User: The target is a bacterial D-lyxose ketol-isomerase. Where does this 82-residue minibinder sit on it?

Target sequence: MKRSEINNIIEYTIKATEKSKIPLPPFAYYTLDDWKGIKEDQREIVDNMLGWDVTDFGRNNFNHTGLTIFTFRNGNFNNKNKYPKPYCEKLLFVRDGQILPFHFHWHKMEDIINRGGGTLKITLYNSNVNEDFDDSDVEVTIDGKVEKIKAGENIFLKPGQSITLGTGQYHQWQGVPGTGDIALFEVSTTNDDRIDNRFYEVKSRLPEVEEDAIAKYLIFNDYGKYVGF

Starting binder sequence: HMTPEQREKVRNIVKRFREHQLKEYKETGDIESMRSAVYMMIDMVSFDEELAKLFKPLEELVNDPDVTVEQVEAEIDRILAS

Co-folded model of the target and the binder:
């Protein structure tokens, strides 16, 4: 992905959150100068991979297949003594018609909450021992109700609705075309997107960034290059 | 000591780590992600006292900044042989 694309995607998302009255924490708006000034009392942002995350899943077509994420809080598997928090909260911003590819998590259990905008279409499979699609019914909880969903059947998540996804459950979603952009929230157990994603089709979770412009905003993968600790 | 159910759980957790996170580390050299994946396994077994004891030497091993892939693989083999 180009840096200029990442800058524009984050700016678009900031404007969308303002319009939807979804406030973000101050570090969502940090410039490079702000990041240069960050001290040890904000080390949690770096250590727990908080903040912006933008990906096209290695598909080079962000508007068709991609996701914009802002992580508000998270735990840390590598330092539970310092960061005992066992949970993560994210904004997931889905553009109209945008696809998240099929994947599952080995560790993370997550709730996906539609907080406003369009309708989200979700497709589910259990995984088998070979990490392929299984034909069994997928048991999920939708707004506190236990549901059994036929393998490969679509679920539609409207604003205010939520779904709980368990470990080993393959999921794909798409913003239903023509219904608008979607602000989703995720509440989960501790998140590590470097190690806890099994994509059905092998592609990259983290973007390779072409530095065609100066970064206006950092994504969490940038912190090692720009933050001084 | 382990029940058949515990052995199957250990086997599945370790198989997944070897096939995915350890393989990725061998391709990328990203030791931090490999160490974090070991701690993720430790968390997955933490509620079972017997399994937590079984994985404790692996946890101690990856706390060493000089840990090698060969050392991690040897501990995985010890766990599977238990």
């Amino acid at each position: 992905m180009k840096r200029s694309e990442i800058n524009n995607i984050i700016e678009y998302t900031i404007k969308a959150t303002e319009k939807s009255k979804i406030p973000l924490p101050p570090f969502a708006y940090y410039t490079l100068d702000d990041w240069k000034g960050i001290k040890e009392d904000q080390r949690e942002i770096v250590d727990n991979m908080l903040g912006w995350d933008v990906t096209d899943f290695g598909r080079n077509n962000f508007n068709h297949t991609g996701l914009t994420i802002f992580t508000f809080r998270n735990g840390n598997f590598n330092n539970k003594n310092k960061y005992p928090k066992p949970y993560c909260e994210k904004l997931l911003f889905v553009r109209d018609g945008q696809i998240l590819p099929f994947h599952f998590h080995w560790h993370k259990m997550e709730d996906i909450i539609n907080r406003g905008g369009g309708t989200l279409k979700i497709t589910l499979y259990n995984s088998n021992v070979n990490e392929d699609f299984d034909d069994s019914d997928v048991e999920v909880t939708i707004d506190g109700k236990v549901e059994k969903i036929k393998a490969g059947e679509n679920i539609f998540l409207k604003p205010g609705q939520s779904i709980t996804l368990g470990t080993g459950q393959y999921h794909q979603w798409q913003g239903v075309p023509g219904t608008g952009d979607i602000a989703l929230f995720e509440v989960s157990t501790t998140n590590d997107d470097r190690i806890d994603n099994r994509f059905y089709e092998v592609k990259s979770r983290l973007p390779e960034v072409e530095e065609d412009a100066i970064a206006k905003y950092l994504i969490f993968n940038d912190y090692g290059k720009y933050v001084g600790f | 000591h382990m029940t058949p159910e515990q052995r199957e759980k250990v086997r599945n957790i370790v198989k997944r780590f070897r096939e995915h996170q350890l393989k990725e580390y061998k391709e990328t050299g990203d030791i931090e992600s490999m160490r974090s994946a070991v701690y993720m396994m430790i968390d997955m077994v933490s509620f079972d006292e017997e399994l937590a004891k079984l994985f404790k030497p692996l946890e101690e091993l990856v706390n060493d900044p000089d840990v090698t892939v060969e050392q991690v693989e040897a501990e995985i083999d010890r766990i599977l042989a238990s």

Advisor: The site is mostly loops. Binder helix 1 meets target W106, E131, I195 and R198, while helix 2 meets target F77, N78, K80, H107 and R194 to D196. Every structure and binding outcome here is a prediction from a modeled interface, not a measurement.

User: Each round makes substitutions in the parent sequence, the best binder so far. Do R16K and D43A leave binding intact?

Advisor: No, predicted binding is greatly impaired, with no reliable pose. In the parent, R16 on helix 1 rests against target W106. D43 on helix 2 touches target F77, forms a salt bridge with K80 and hydrogen-bonds to H107. Alanine cannot make those polar links, and lysine lacks arginine's flat guanidinium group, so either could be responsible.

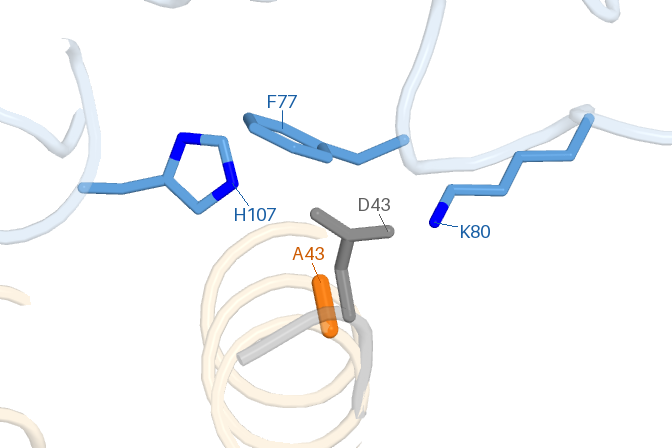
D43A laid onto the earlier pose, with the old side chain gray, the new one orange, and target F77, K80 and H107 blue. Only one of the repeated predictions is pictured each time, with dashes for its possible hydrogen bonds; the discussion ignores those that don't recur across predictions.

User: Do K23R and S36R push affinity up or down?

Advisor: Neither direction, the prediction suggests. Position 23 on helix 1 makes no lasting contact either way. On helix 2, R36 trades serine's hydrogen bond to target R194 for packing against R194 and I195, bringing two positive charges close. Binder Q21 and A37 lose contact with I195, so gains and losses may cancel.

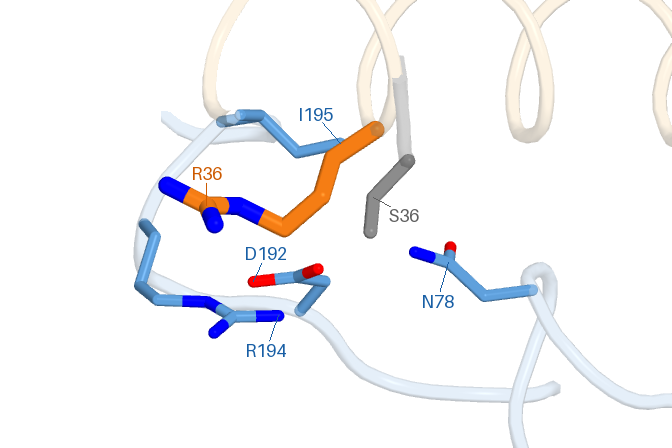
S36R with target N78, D192, R194 and I195.

User: Does the variant with only S36R bind more tightly or more loosely than the parent sequence?

Advisor: Neither; it is predicted to bind about as well. The same trade around target R194 and I195 recurs, and binder K15 gains a hydrogen bond to the backbone of target V129. K23R does not appear to have masked a benefit.

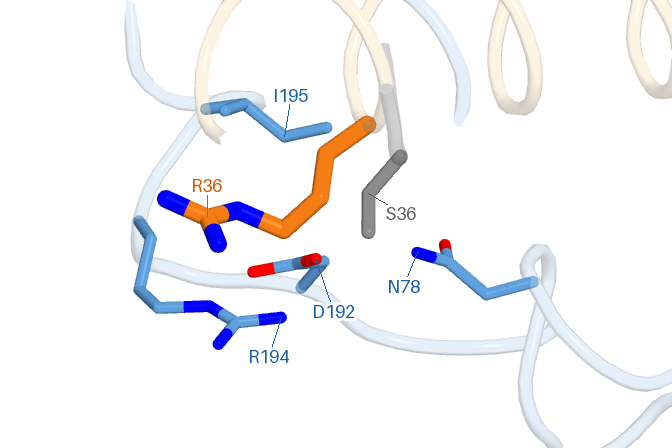
S36R beside target N78, D192, R194 and I195.

User: Classify the effect of I13M with K23R on binding: increased, decreased or unchanged?

Advisor: Essentially unchanged in the model. Neither helix 1 position holds a steady target contact before or after, and both substitutions conserve the side chain's character.

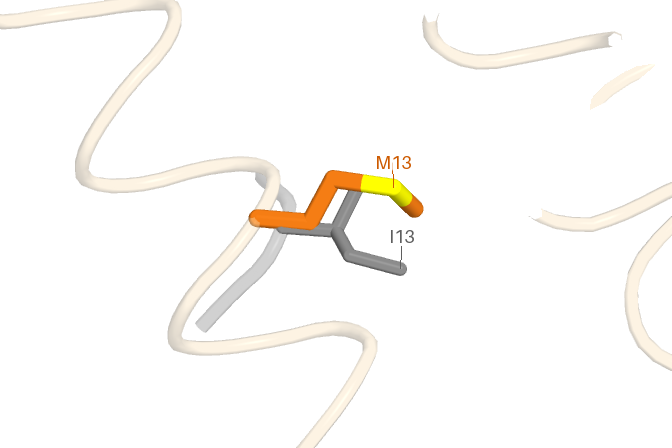
I13M, with no target residue close enough to draw.

User: Is the binder improved by R16Q and H20S?

Advisor: It appears not; predicted binding worsens sharply, and no dependable pose emerges. Both original residues lie against target W106, and H20, on helix 1, also touches target R198 and hydrogen-bonds to E131. Shorter side chains probably leave that patch poorly covered, though the effects cannot be separated.

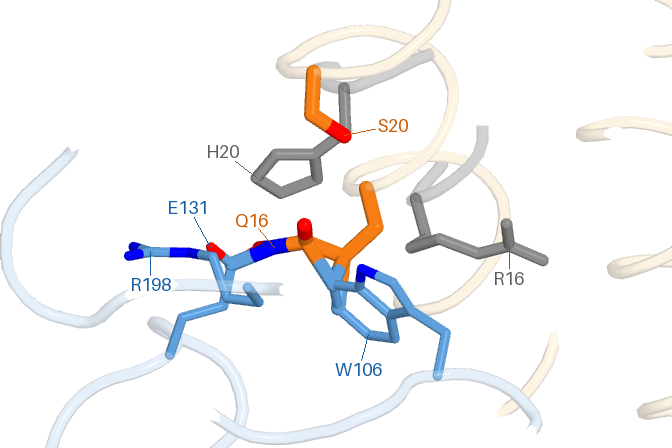
R16Q and H20S with target W106, E131 and R198.

User: Does S36E make it a better binder?

Advisor: No, a much worse one by prediction, with no trustworthy placement. Glutamate might seem a natural partner for target R194, which serine hydrogen-bonds to. However, target D192 is also nearby and may repel the added negative charge.

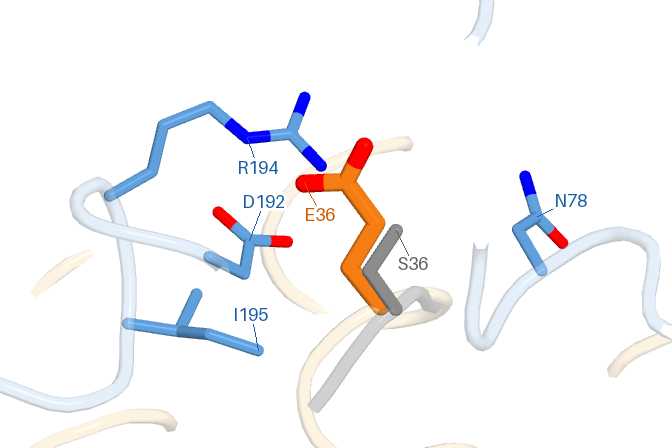
S36E laid onto the earlier pose, with target N78, D192, R194 and I195.

User: Does binding survive R16V with Y39Q?

Advisor: No, modeled binding is severely impaired and the pose is uncertain. Valine lacks arginine's reach toward target W106, and glutamine removes the helix 2 ring that lies against target F77 and N78. Either loss could matter.

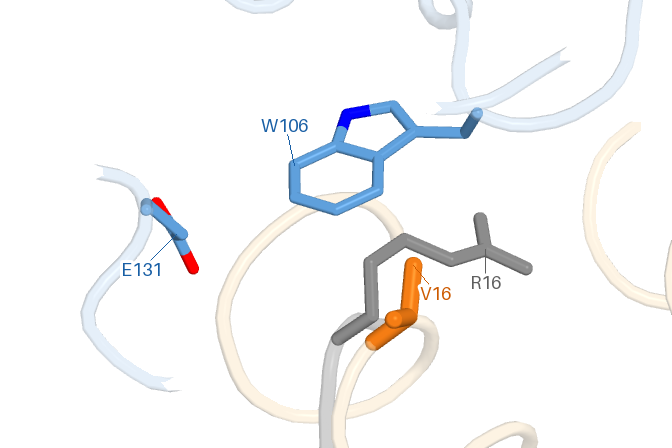
R16V with target W106 and E131.

User: Which way do E32Y and D43L move affinity?

Advisor: Far down, in the prediction, without a credible pose. Helix 2 gives up two carboxylates: E32, which hydrogen-bonds to target N78, and D43, which links to target K80 and H107. Both rounds replacing D43 fare badly, suggesting those links matter, but neither isolates it.

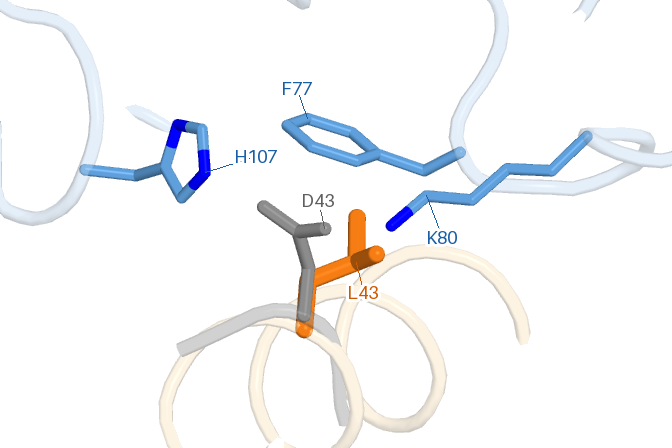
D43L laid onto the earlier pose, with target F77, K80 and H107.

User: Does the S36F variant hold the target more tightly or more loosely?

Advisor: Much more loosely, as modeled, with no settled pose. Phenylalanine cannot replace serine's hydrogen bond to target R194. Size alone is an unlikely cause, since arginine is tolerated; a rigid, nonpolar ring may fit this polar spot less easily than a flexible chain.

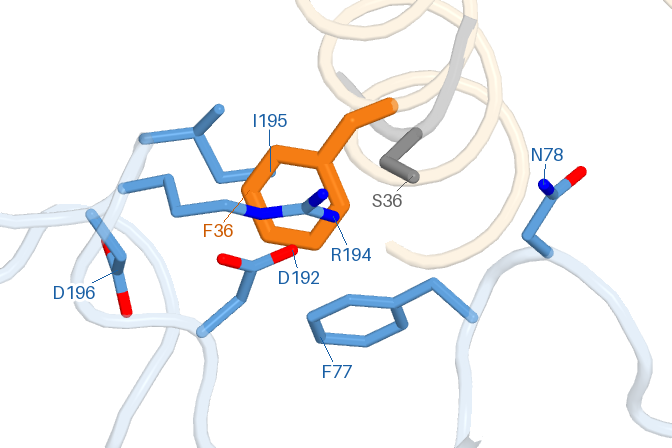
S36F laid onto the earlier pose, with target F77, N78, D192, R194, I195 and D196.

User: Is binding increased, decreased or unchanged by Q21F?

Advisor: About unchanged, by prediction. On helix 1, glutamine touches target I195 and hydrogen-bonds to its backbone. Phenylalanine keeps the packing and reaches target W106, but gives up the bond, while binder A37 loses I195. The exchange seems even, and the starting design remains the parent sequence.

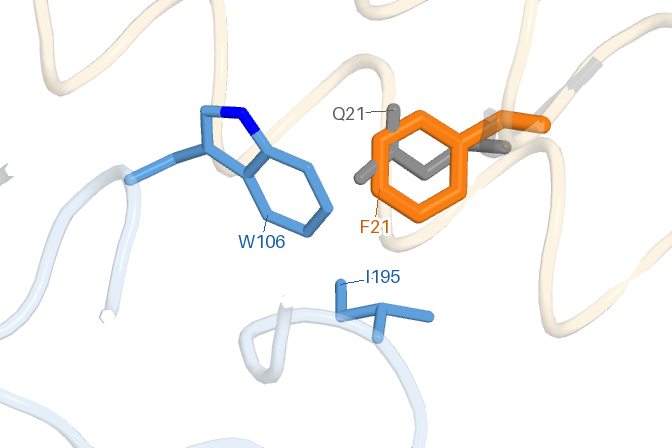
Q21F with target W106 and I195.

User: Is the binder improved by R18L?

Advisor: It appears so: predicted binding improves, and L18 joins the parent sequence. Neither side chain at this helix 1 position steadily touches the target. Elsewhere, binder I13 and F17 gain contact with target W106 and binder R16 with target V129, while binder Q21 loses its hydrogen bond to target I195. Leucine may help indirectly by altering how the helix sits.

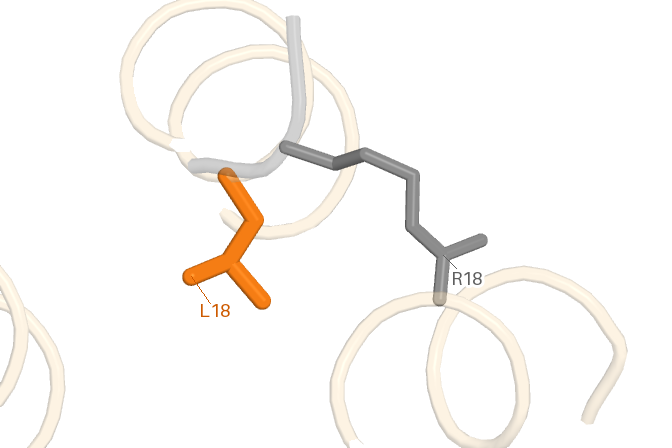
R18L, with no target residue near enough to show.

User: Does V38A make this new parent a better binder?

Advisor: No, its computed binding is much the same. Position 38 on helix 2 has no lasting target contact with either residue. Binder D43 loses some packing against target K80, at no evident cost.

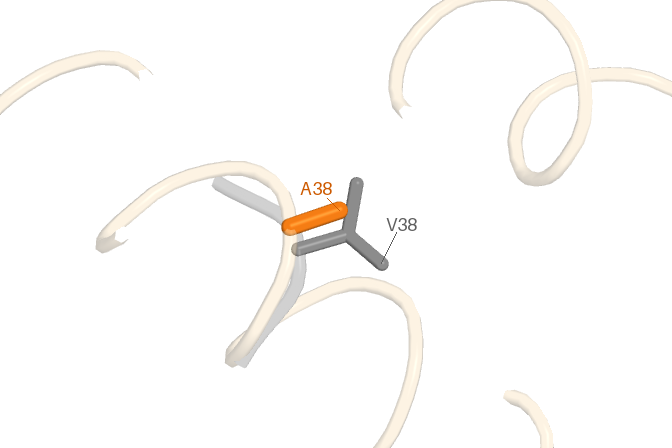
V38A, with no target residue within drawing range.

User: Does Y39W leave binding intact?

Advisor: No, it impairs predicted binding. Tryptophan lies against target F77 and N78 just as tyrosine does, and binder Q21 even regains its bond to the target I195 backbone. The contacts do not explain the decline.

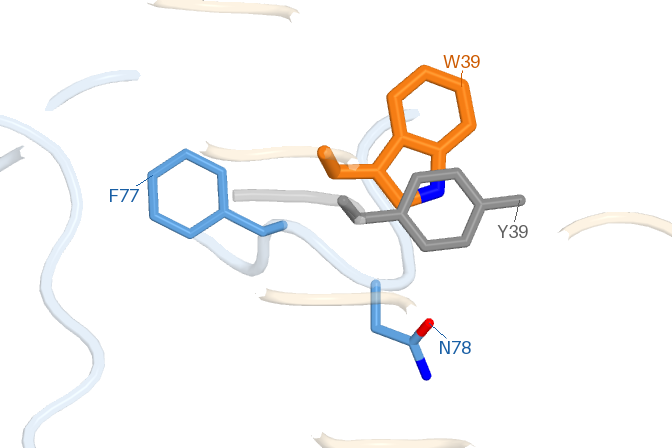
Y39W with target F77 and N78.

User: Does E70D push affinity up or down?

Advisor: Neither, it seems from the model. This helix 4 position keeps its charge and has no steady target contact. Binder H20 picks up target R198 and binder Q21 bonds to the target I195 backbone, without a clear benefit.

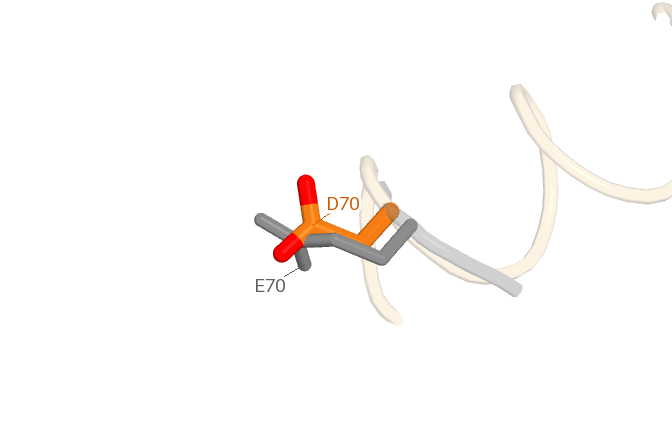
E70D, with no target residue close enough to appear.

User: With R16F and M40L, is binding tighter or looser than the parent's?

Advisor: Far looser, by prediction. F16 keeps arginine's contacts with target W106 and V129 but loses E131. On helix 2, L40 meets the same target residues as methionine: F77, H107, I195 and D196. The missing E131 contact is a plausible cause, though branched leucine could also fit less well.

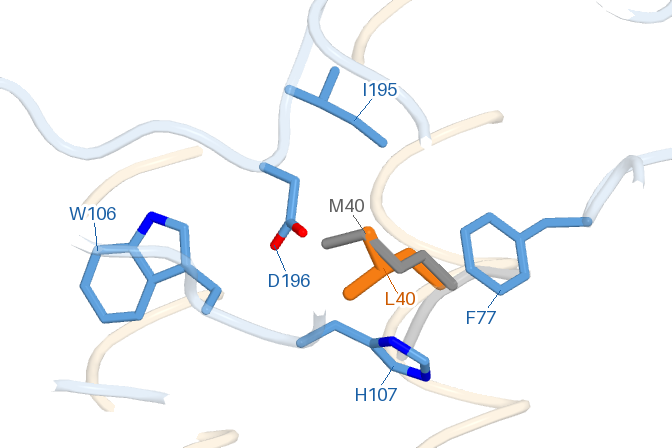
M40L with target F77, W106, H107, I195 and D196.

User: How would you classify binding after I13E and Q21F?

Advisor: Decreased, in the model. Binder I13 rests on target W106, whereas E13 only grazes target T167. F21 adds W106 to its I195 contact, but binder R16 loses its packing with target W106 and V129, and binder H20 with target E131. Q21F alone is neutral in the earlier parent, which casts suspicion on the charge at position 13 without proving it.

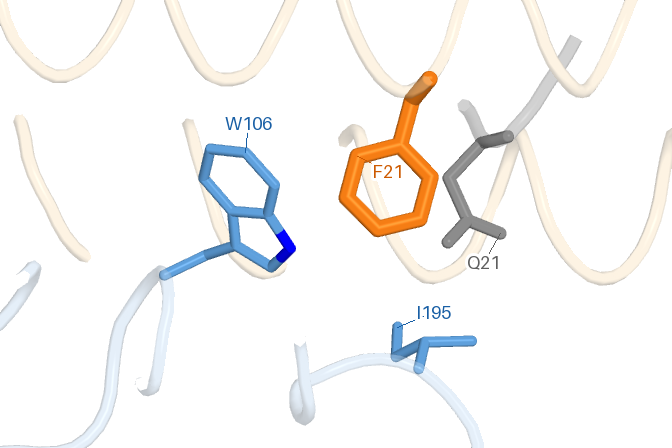
Q21F beside target W106 and I195.

User: Is R16Y an improvement?

Advisor: It appears not; predicted binding is much worse. Tyrosine retains target W106 and V129 but loses E131, and binder I13 slips off W106. This round isolates position 16. Arginine probably suits it because it can lie against an aromatic ring while offering positive charge to a neighboring carboxylate.

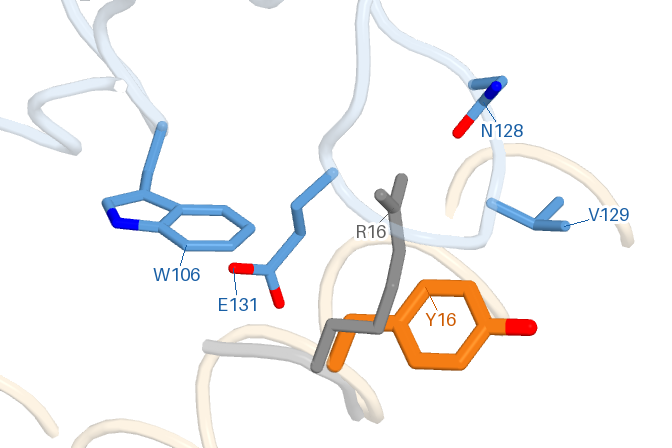
R16Y with target W106, N128, V129 and E131.

User: Do F17W and P57A make a better binder?

Advisor: Yes, they are predicted to, and both are carried forward. On helix 1, F17 touches only target W106; W17 also reaches H107 and I195 and hydrogen-bonds to the I195 backbone, as an indole NH can. Position 57 on helix 3 makes no steady target contact, though alanine generally suits helices better than proline. Tryptophan is the likelier contributor, but neither is tested alone.

Helix 2 adjusts too. Binder E32 gains a salt bridge with target R194 and a backbone hydrogen bond with target N78, which binder R35 now touches. Binder S36 loses side-chain hydrogen bonds to those two residues, and binder Y39 loses its N78 contact.

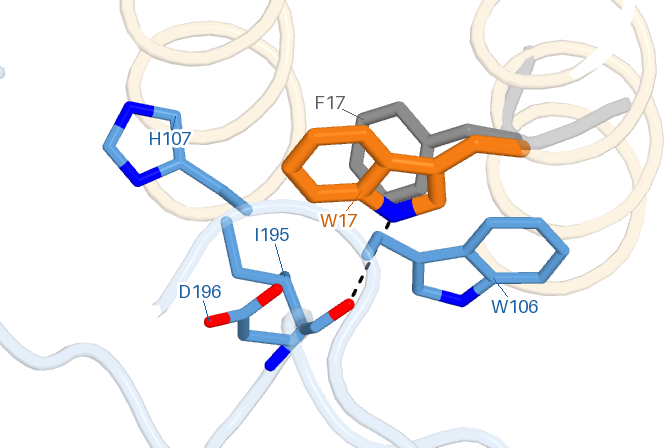
F17W with target W106, H107, I195 and D196.

User: Which design is best overall?

Advisor: The one carrying F17W, R18L and P57A. It is predicted to bind far better than the start, with a confidently modeled interface.

Final binder sequence: HMTPEQREKVRNIVKRWLEHQLKEYKETGDIESMRSAVYMMIDMVSFDEELAKLFKALEELVNDPDVTVEQVEAEIDRILAS

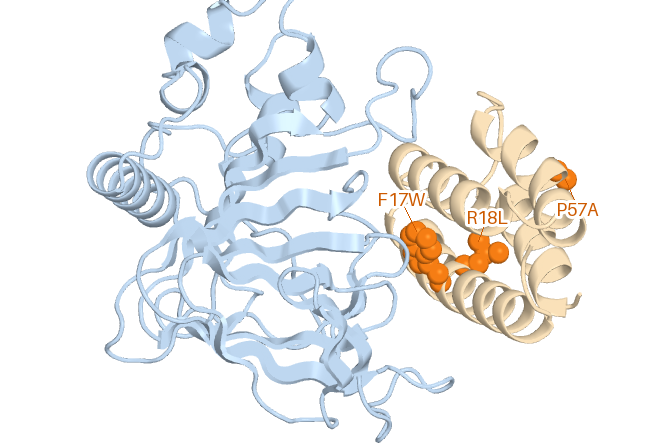
The whole final complex, with the target pale blue, the binder pale orange, and side chains that differ from the start as orange spheres.

User: What does this target want from a binder?

Advisor: The predictions favor a helix 1 that surrounds target W106, with nonpolar I13, a large aromatic at 17 able to donate a hydrogen bond to target I195, and R16 and H20 also engaging target E131. In the final model, R16 makes that link a salt bridge. Leucine is favored at 18 despite making no steady contact.

On helix 2, they favor keeping M40 among target F77, H107, I195 and D196, tyrosine at 39 against target F77, and a carboxylate at 43 for target K80 and H107. Small, polar serine suits position 36, where arginine is merely tolerated. The evidence for binder positions 17, 20, 40 and 43 comes only from paired substitutions, as does that for 13.

The predictions argue against tyrosine at 16, glutamate or phenylalanine at 36, and tryptophan at 39. More tentatively, they discourage any other replacement of R16, a negative charge at 13, or a nonpolar residue at 43.